A nanobody against holo-[acyl-carrier-protein] synthase

The starting design is a 124-residue nanobody that lays its CDR3 loop across a largely helical surface of its target, holo-[acyl-carrier-protein] synthase from Planctomycetota. All structures and outcomes here are computed predictions, and none comes from an assay.

Target sequence: MSILGHGIDLVDVERIEDMLDRHGARFLDRCFTVREQAYCESGGVQRAQRYAARFAAKEAVFKAIGTGLGEGMTWTQIEVVRADSGQPMIELRDEVAREATQIGISSWLVSLTHLSSHACASVIGIA

Starting nanobody: QVQLVETGGGLVQPGGSLRLSCAASGFTVSSYNMGWARQVPGKGLEWVSYINTNGKTQYQSSVKGRFTISRDNAKSTVYLQMNSLKPEDTAVYYCARDFGSGDGVVPLPIVDYWGQGTQVTVSS

A model of the two together, with the target as the first chain:
């Protein structure tokens, strides 16, 4: 088992709140899958933190892959999903999945955390 | 409150040059990745150029070598120098602040604020 990439990202929750207030569904649909939105919208007072953590995870994935994007990539090609245990996992599809596979990454570890003010994600791409 | 105001658009002949300016207020411009996007009539919005917080630049392949993005932090202004203009460069040009932050190349910019846009028309 080899580590092929590591990404970390920190997101200001207030900036996520501002995007939600100003752009609403346009921002959400560009950046988050229907499944991600369902989970984040059920978060009550933690709604923005949940979105911030998922956005941080997606940025961390791009950092772990380490290069500029090819044509056809979108934010929704990276999805933070939850195992039955509640543990977060990364699913990739389409162009982002193909780039990860080309590098040799076959699975991901992810950890998410947040305070009221910031959310953070760490991801590891594994062969 | 965050504001971005573009100026410098206009009508120019093919082969000509224009310099776009973006006056930014309500934030420290050096703390954000900044860029230019354009709206071609009948098509979607496309990114043209970015400058990150460390001054590294990125260009769409169709403008690389002809366009230069720069930033004057003391004047809170972002510029786009457009040389060797072609009819396909005709668009409304928008100054944009990137939602994401960082000192690396931005793979998929997300705009949190836009200007009103300035029309560039390249026509003989």
């Amino acid at each position: 088992m080899s580590i092929l990439g590591h990404g970390i990202d920190l997101v200001d929750v207030e900036r996520i709140e501002d995007m939600l207030d100003r752009h609403g569904a346009r921002f959400l649909d560009r950046c988050f899958t229907v499944r991600e939105q369902a989970y984040c919208e059920s978060g009550g007072v933690q709604r923005a933190q949940r979105y911030a953590a998922r956005f941080a995870a997606k940025e961390a994935v791009f950092k772990a892959i380490g290069t500029g994007l090819g044509e056809g990539m979108t934010w929704t090609q990276i999805e933070v999903v939850r195992a039955d245990s509640g543990q977060p996992m990364i699913e990739l599809r389409d162009e982002v999945a193909r780039e990860a596979t080309q590098i040799g990454i076959s699975s991901w570890l992810v950890s998410l955390t947040h305070l009221s003010s910031h959310a953070c994600a760490s991801v590891i791409g594994i062969a | 409150q965050v504001q971005l105001v573009e100026t410098g658009g206009g009508l120019v002949q093919p082969g000509g040059s224009l310099r776009l300016s973006c006056a930014a207020s309500g934030f420290t411009v050096s703390s954000y990745n900044m860029g230019w996007a354009r709206q071609v009539p009948g098509k979607g919005l496309e990114w043209v150029s970015y400058i990150n917080t460390n001054g590294k630049t990125q260009y769409q392949s169709s403008v690389k070598g002809r366009f230069t993005i720069s930033r004057d932090n003391a004047k809170s202004t972002v510029y786009l120098q457009m040389n060797s203009l072609k009819p396909e460069d005709t668009a409304v040009y928008y100054c944009a602040r990137d939602f994401g932050s960082g000192d690396g190349v931005v793979p998929l910019p997300i705009v949190d604020y836009w200007g009103q846009g300035t029309q560039v028309t390249v026509s003989s």

Numbering runs sequentially along each chain and follows no antibody scheme. The binder's Phe99 rests against target Arg15, Ile16, Met19 and Phe55, and its Ile110 against target Cys31, Phe55 and Trp75. Binder Pro107 and Leu108 cover target Phe62 and Leu69, while binder Asp112 forms a salt bridge with target Arg15. This design is the first incumbent, the best so far, on which the next swap is made and judged.

Would replacing the incumbent with the I110L variant improve predicted binding? No, it is a lateral change, and Ile110 stays. Leucine keeps the contacts with target Cys31, Phe55 and Trp75 and adds Met19, Phe27 and Arg30, but binder Pro109 loses its backbone hydrogen bond to target Arg30. The gain and loss may cancel.

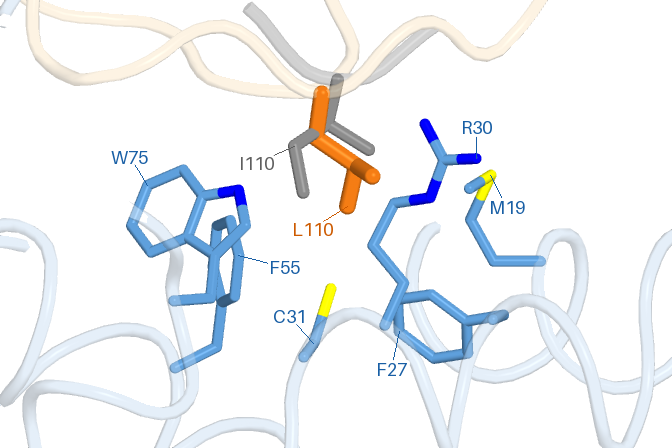
I110L among target Met19, Phe27, Arg30, Cys31, Phe55 and Trp75, with the old side chain gray, the new one orange and target residues blue. These views use one predicted model apiece and draw its polar contacts as dashes; the description keeps to bonds found in a majority of the models.

Say we engineer D112L into the binder: gain, loss or no real change? A large predicted loss. Besides pairing with target Arg15, Asp112 touches Met19 and has backbone hydrogen bonds with Arg22 and His23. Leucine has a similar shape but no charge, and the variant cannot be placed reliably on the target. The missing salt bridge is a likely cause.

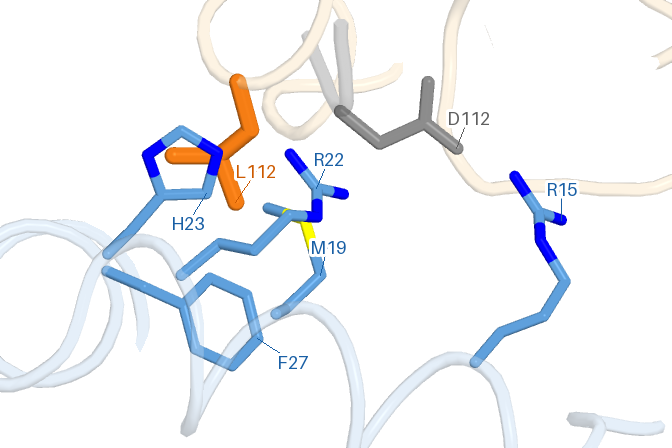
D112L laid onto the earlier pose, beside target Arg15, Met19, Arg22, His23 and Phe27.

If D112A is made, is the result a stronger or weaker binder? Much weaker, by prediction, again with no dependable pose. Alanine cannot pair with target Arg15 either, and its small size suggests that crowding alone does not explain the leucine result.

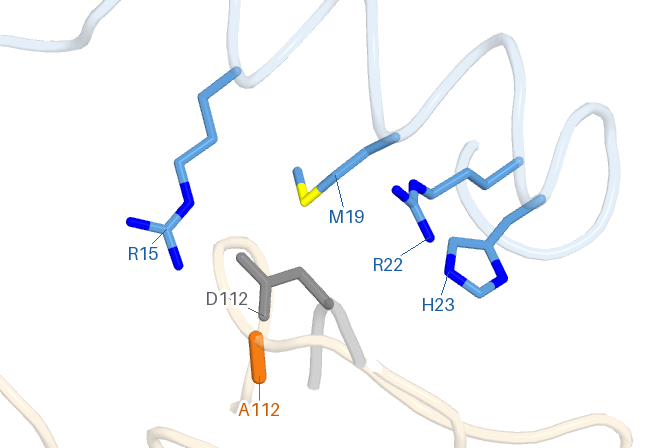
D112A beside target Arg15, Met19, Arg22 and His23.

Does the D112N variant represent an improvement? No, it is a large computed regression, and its placement is uncertain. Asparagine keeps aspartate's size and can still form hydrogen bonds, which points to the negative charge facing target Arg15 as the feature that matters. Asp112 stays.

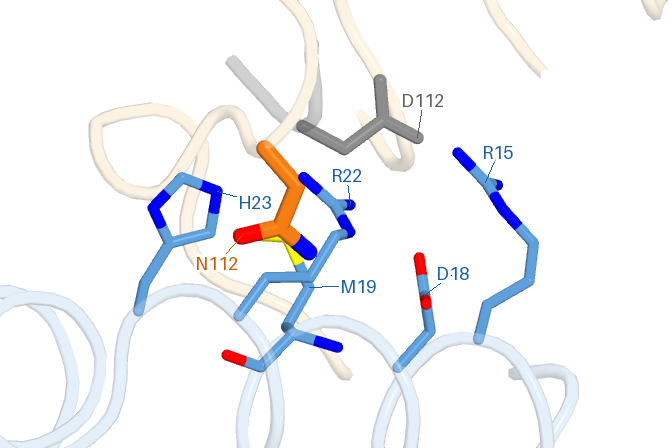
D112N laid onto the earlier pose, near target Arg15, Asp18, Met19, Arg22 and His23.

Does P109G cost anything in binding? No, predicted binding improves, and this variant becomes the incumbent. Glycine keeps proline's backbone hydrogen bond to target Arg30. Elsewhere, binder Val105 and Val106 now meet target Phe62, and Val106 also reaches target Gly68, while binder Leu108 leaves target Thr74. Removing the rigid proline ring probably lets the neighbouring stretch of loop settle onto the surface.

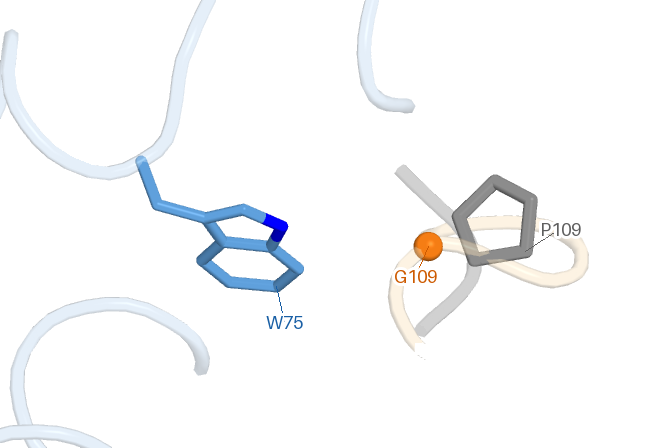
P109G with target Trp75.

Would trading this incumbent for its I110L variant improve the design? Yes, the prediction is an improvement, and Leu110 is carried forward. Here isoleucine touches target Phe27, Arg30, Cys31, Phe55 and Trp75, and leucine exchanges Trp75 for Met19. Binder Phe99 gains target Val11. Binder Ser101 loses a hydrogen bond to target Asp9, and binder Asp103 loses both a salt bridge to target Lys63 and an unfavorable approach to that same Asp9. This swap is neutral beside Pro109, so leucine's benefit seems to depend on the freer backbone of Gly109.

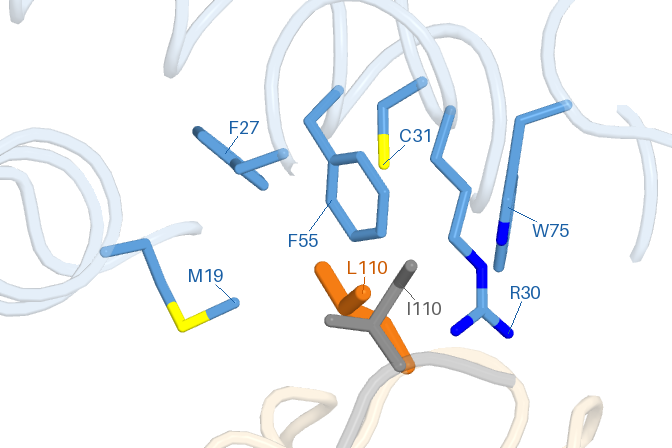
I110L among target Met19, Phe27, Arg30, Cys31, Phe55 and Trp75.

Suppose we introduce S101Y: does binding rise, fall or hold? It is predicted to fall, so Ser101 stays. Serine hydrogen-bonds to the backbone of target Leu10. Tyrosine bonds instead to the backbone of target Asp12 and lies against Leu10, Val11, Asp12 and Arg15. It touches more of the target, so the contacts do not readily explain the loss.

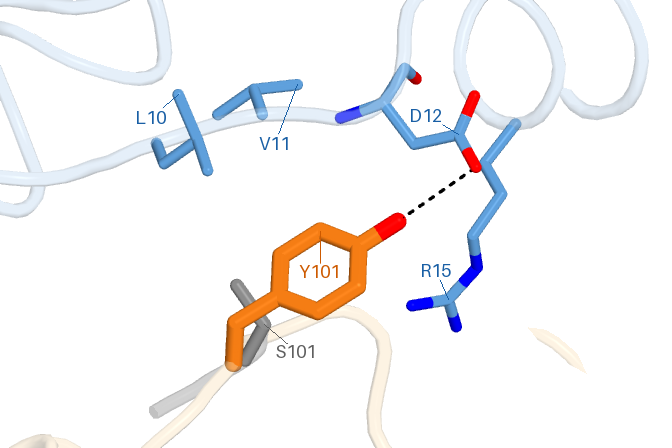
S101Y beside target Leu10, Val11, Asp12 and Arg15.

With S101N, would you call the binder stronger or weaker? Neither: predicted binding is comparable, and the incumbent stands. Asparagine preserves the bond to the backbone of target Leu10 and adds one to Arg15, without evident benefit. A small polar side chain seems sufficient here.

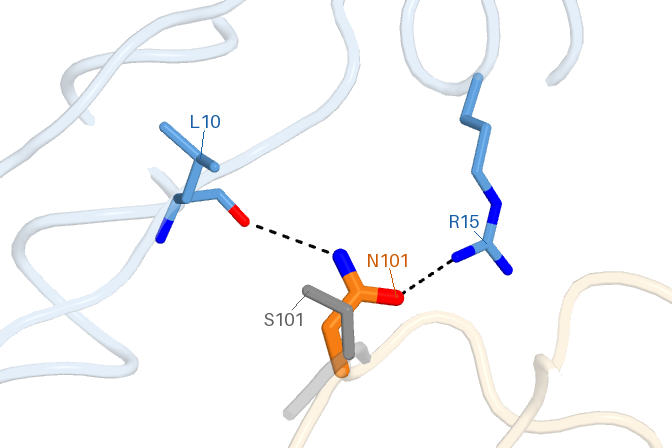
S101N with target Leu10 and Arg15.

Is the F99N variant an improvement? No, modelled binding drops sharply. Phenylalanine packs against target Val11, Arg15, Ile16, Met19 and Phe55 and has a backbone hydrogen bond with Arg15. Asparagine retains only the packing on Arg15. The pose shifts, and target Arg15 gains a backbone hydrogen bond with binder Ser31 while losing one with binder Asp98. A small amide probably cannot fill this mostly hydrophobic patch, and Phe99 stays.

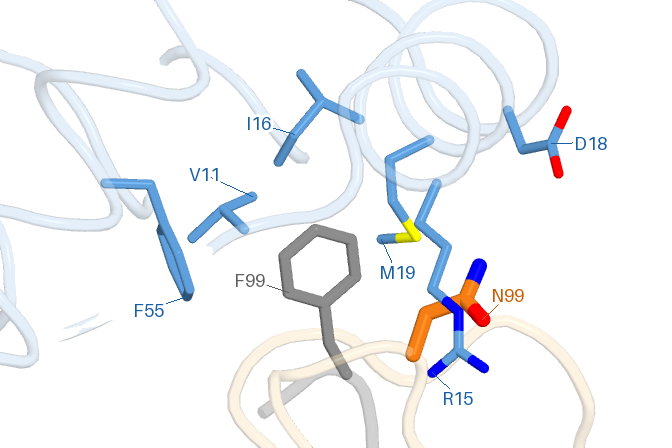
F99N among target Val11, Arg15, Ile16, Asp18, Met19 and Phe55.

Does G100S cost us any binding? No, it brings a predicted gain and joins the incumbent. Glycine only grazes target Arg15 and Glu59, whereas serine forms a hydrogen bond to Glu59. A hydroxyl is a good donor for a carboxylate, and that new bond plausibly accounts for the gain.

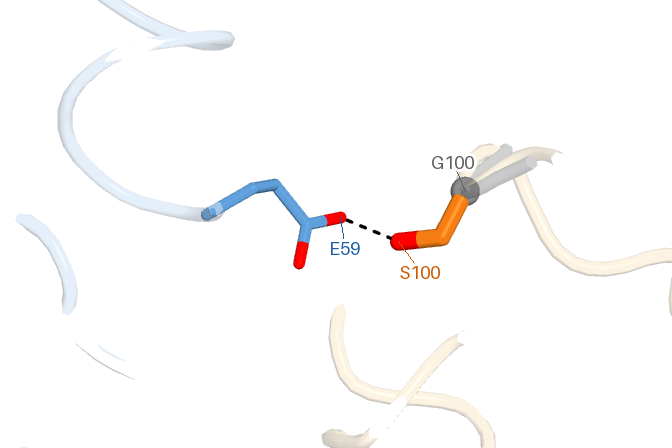
G100S with target Glu59.

Would the F99D variant serve better than the incumbent? No, it is a large predicted setback. Aspartate makes a salt bridge with target Arg15 but gives up the ring's contacts with Val11, Ile16, Met19 and Phe55. The binder moves, and its Tyr32 and Asp98 lose contacts with target Arg15. A charge pair apparently cannot replace the hydrophobic packing.

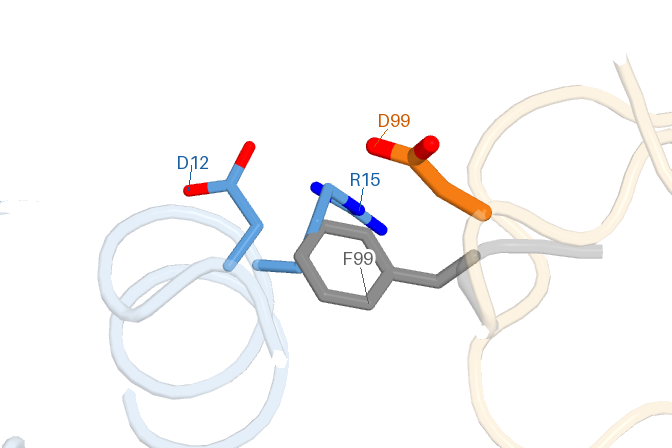
F99D near target Asp12 and Arg15, with the old binder laid onto the new pose.

Say we put D112N into the present incumbent: gain, loss or no real change? A large computed loss, with no trustworthy pose. Asp112 here holds its salt bridge with target Arg15 and a backbone hydrogen bond with Arg22. The swaps accepted elsewhere do not seem to make its charge dispensable.

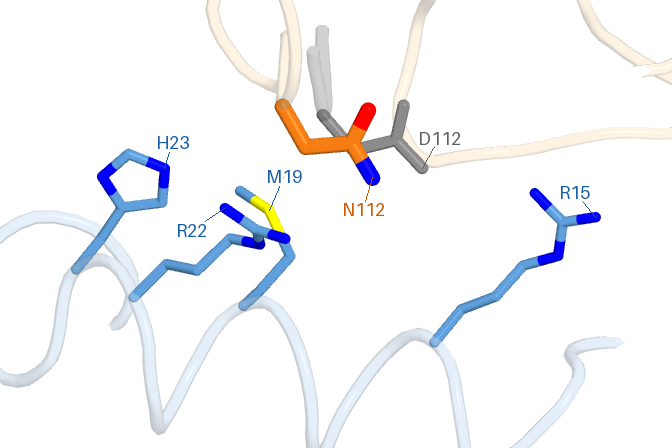
D112N beside target Arg15, Met19, Arg22 and His23.

If F99E is made, is the binder stronger or weaker? Far weaker, by prediction. No reliable pose emerges, so glutamate's contacts cannot be read. Though longer than aspartate, it likely shares the drawback of bringing a polar group to where the ring covers target Val11, Ile16, Met19 and Phe55.

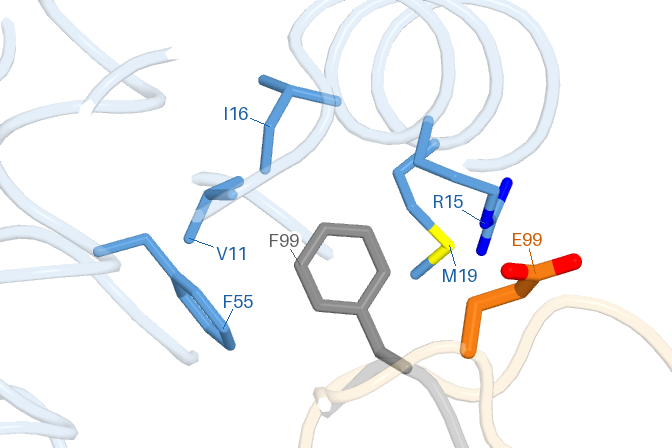
F99E among target Val11, Arg15, Ile16, Met19 and Phe55.

Does L110D represent an improvement in binding? No, it is a severe predicted regression, and the variant finds no convincing placement. Leucine sits among target Met19, Phe27, Arg30, Cys31 and Phe55. Burying a carboxylate in these largely nonpolar surroundings is probably too costly, even with Arg30 nearby. Leu110 stays.

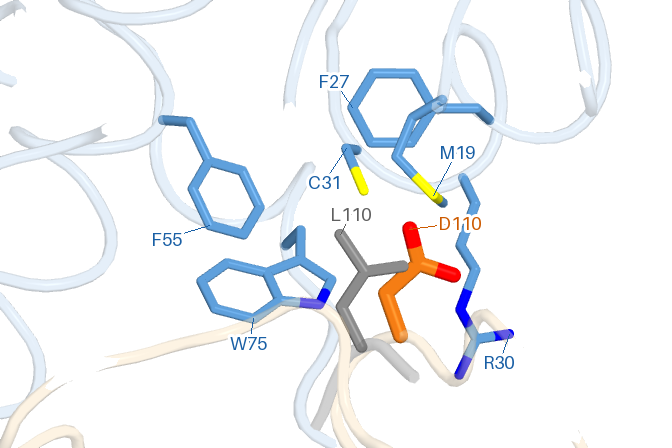
L110D among target Met19, Phe27, Arg30, Cys31, Phe55 and Trp75.

Does Y32F, in CDR1, cost anything? No, predicted binding holds, and the incumbent keeps Tyr32. Either ring leans on target Arg15, which suggests that the tyrosine hydroxyl contributes little.

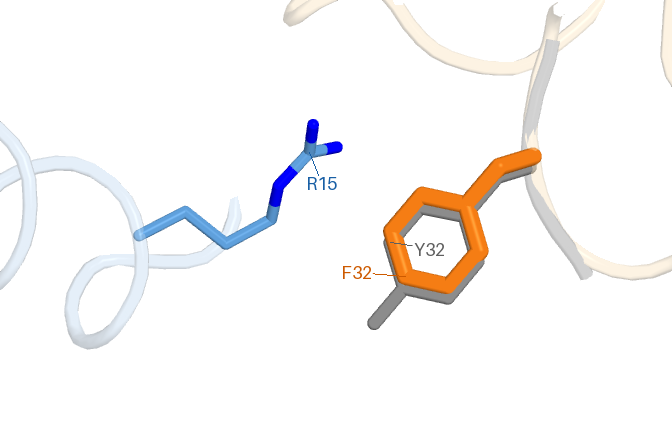
Y32F with target Arg15.

Would exchanging the incumbent for the G109P variant improve it? No, the computed result is a large setback. Gly109 makes backbone hydrogen bonds to target Arg30 and Trp75. Proline keeps only the bond to Arg30 and touches target Leu69. Binder Val106 loses target Gly68 and Leu69, and binder Phe99 loses target Val11. As in the P109G trial, this position appears to govern how the wider loop lies.

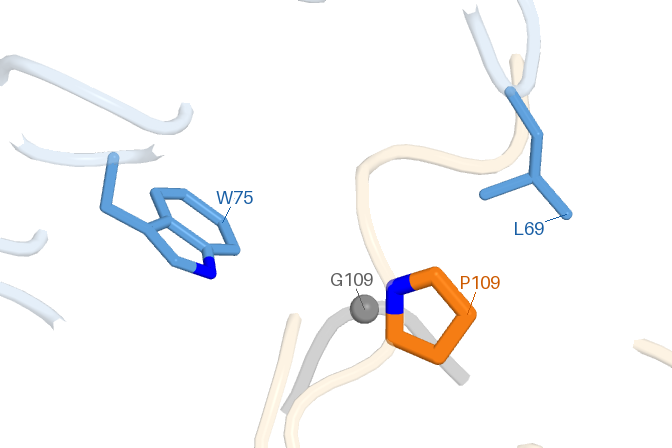
G109P with target Leu69 and Trp75.

Suppose D112A goes into this incumbent: gain, loss or no real change? A large predicted loss, so Asp112 is retained. Alanine removes the carboxylate that pairs with target Arg15, and the pose becomes uncertain, as with every replacement tried at this position.

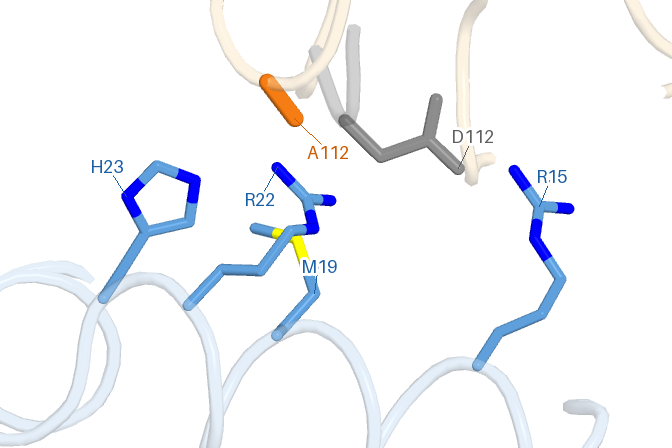
D112A laid onto the earlier pose, beside target Arg15, Met19, Arg22 and His23.

The best design overall is P109G/I110L/G100S. It is predicted to bind far better than the start, and its interface is modelled with confidence.

Final nanobody: QVQLVETGGGLVQPGGSLRLSCAASGFTVSSYNMGWARQVPGKGLEWVSYINTNGKTQYQSSVKGRFTISRDNAKSTVYLQMNSLKPEDTAVYYCARDFSSGDGVVPLGLVDYWGQGTQVTVSS

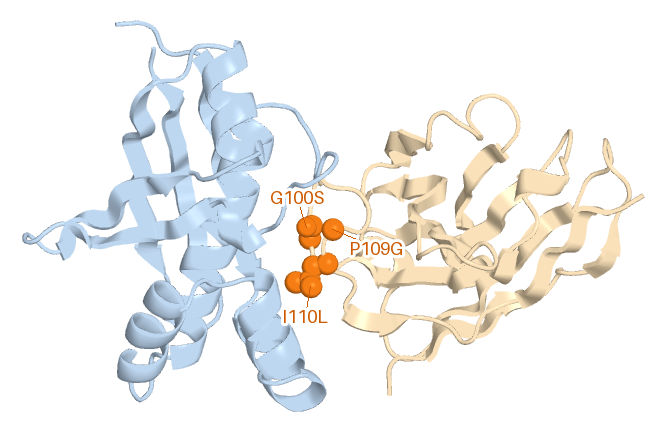
The final complex, with the target pale blue, the binder pale orange and the side chains that differ from the start as orange spheres.

Against this target, the predictions favor a CDR3 anchored by hydrophobic packing and a salt bridge. Binder position 99 is best served by a large nonpolar side chain, phenylalanine among those tried, over target Val11, Ile16, Met19 and Phe55. Position 110 suits an aliphatic side chain against target Met19, Phe27, Cys31 and Phe55, with leucine ahead of isoleucine when glycine precedes it. Position 112 calls for aspartate opposite target Arg15.

Around these anchors, the predictions favor binder Gly109, which seems to let Val105 and Val106 lie against target Phe62, and binder Ser100, which bonds to target Glu59. Binder position 101 accepts serine or asparagine, and position 32 tyrosine or phenylalanine. They disfavor asparagine or an acid at 99, aspartate at 110, loss of the charge at 112, proline at 109 and tyrosine at 101.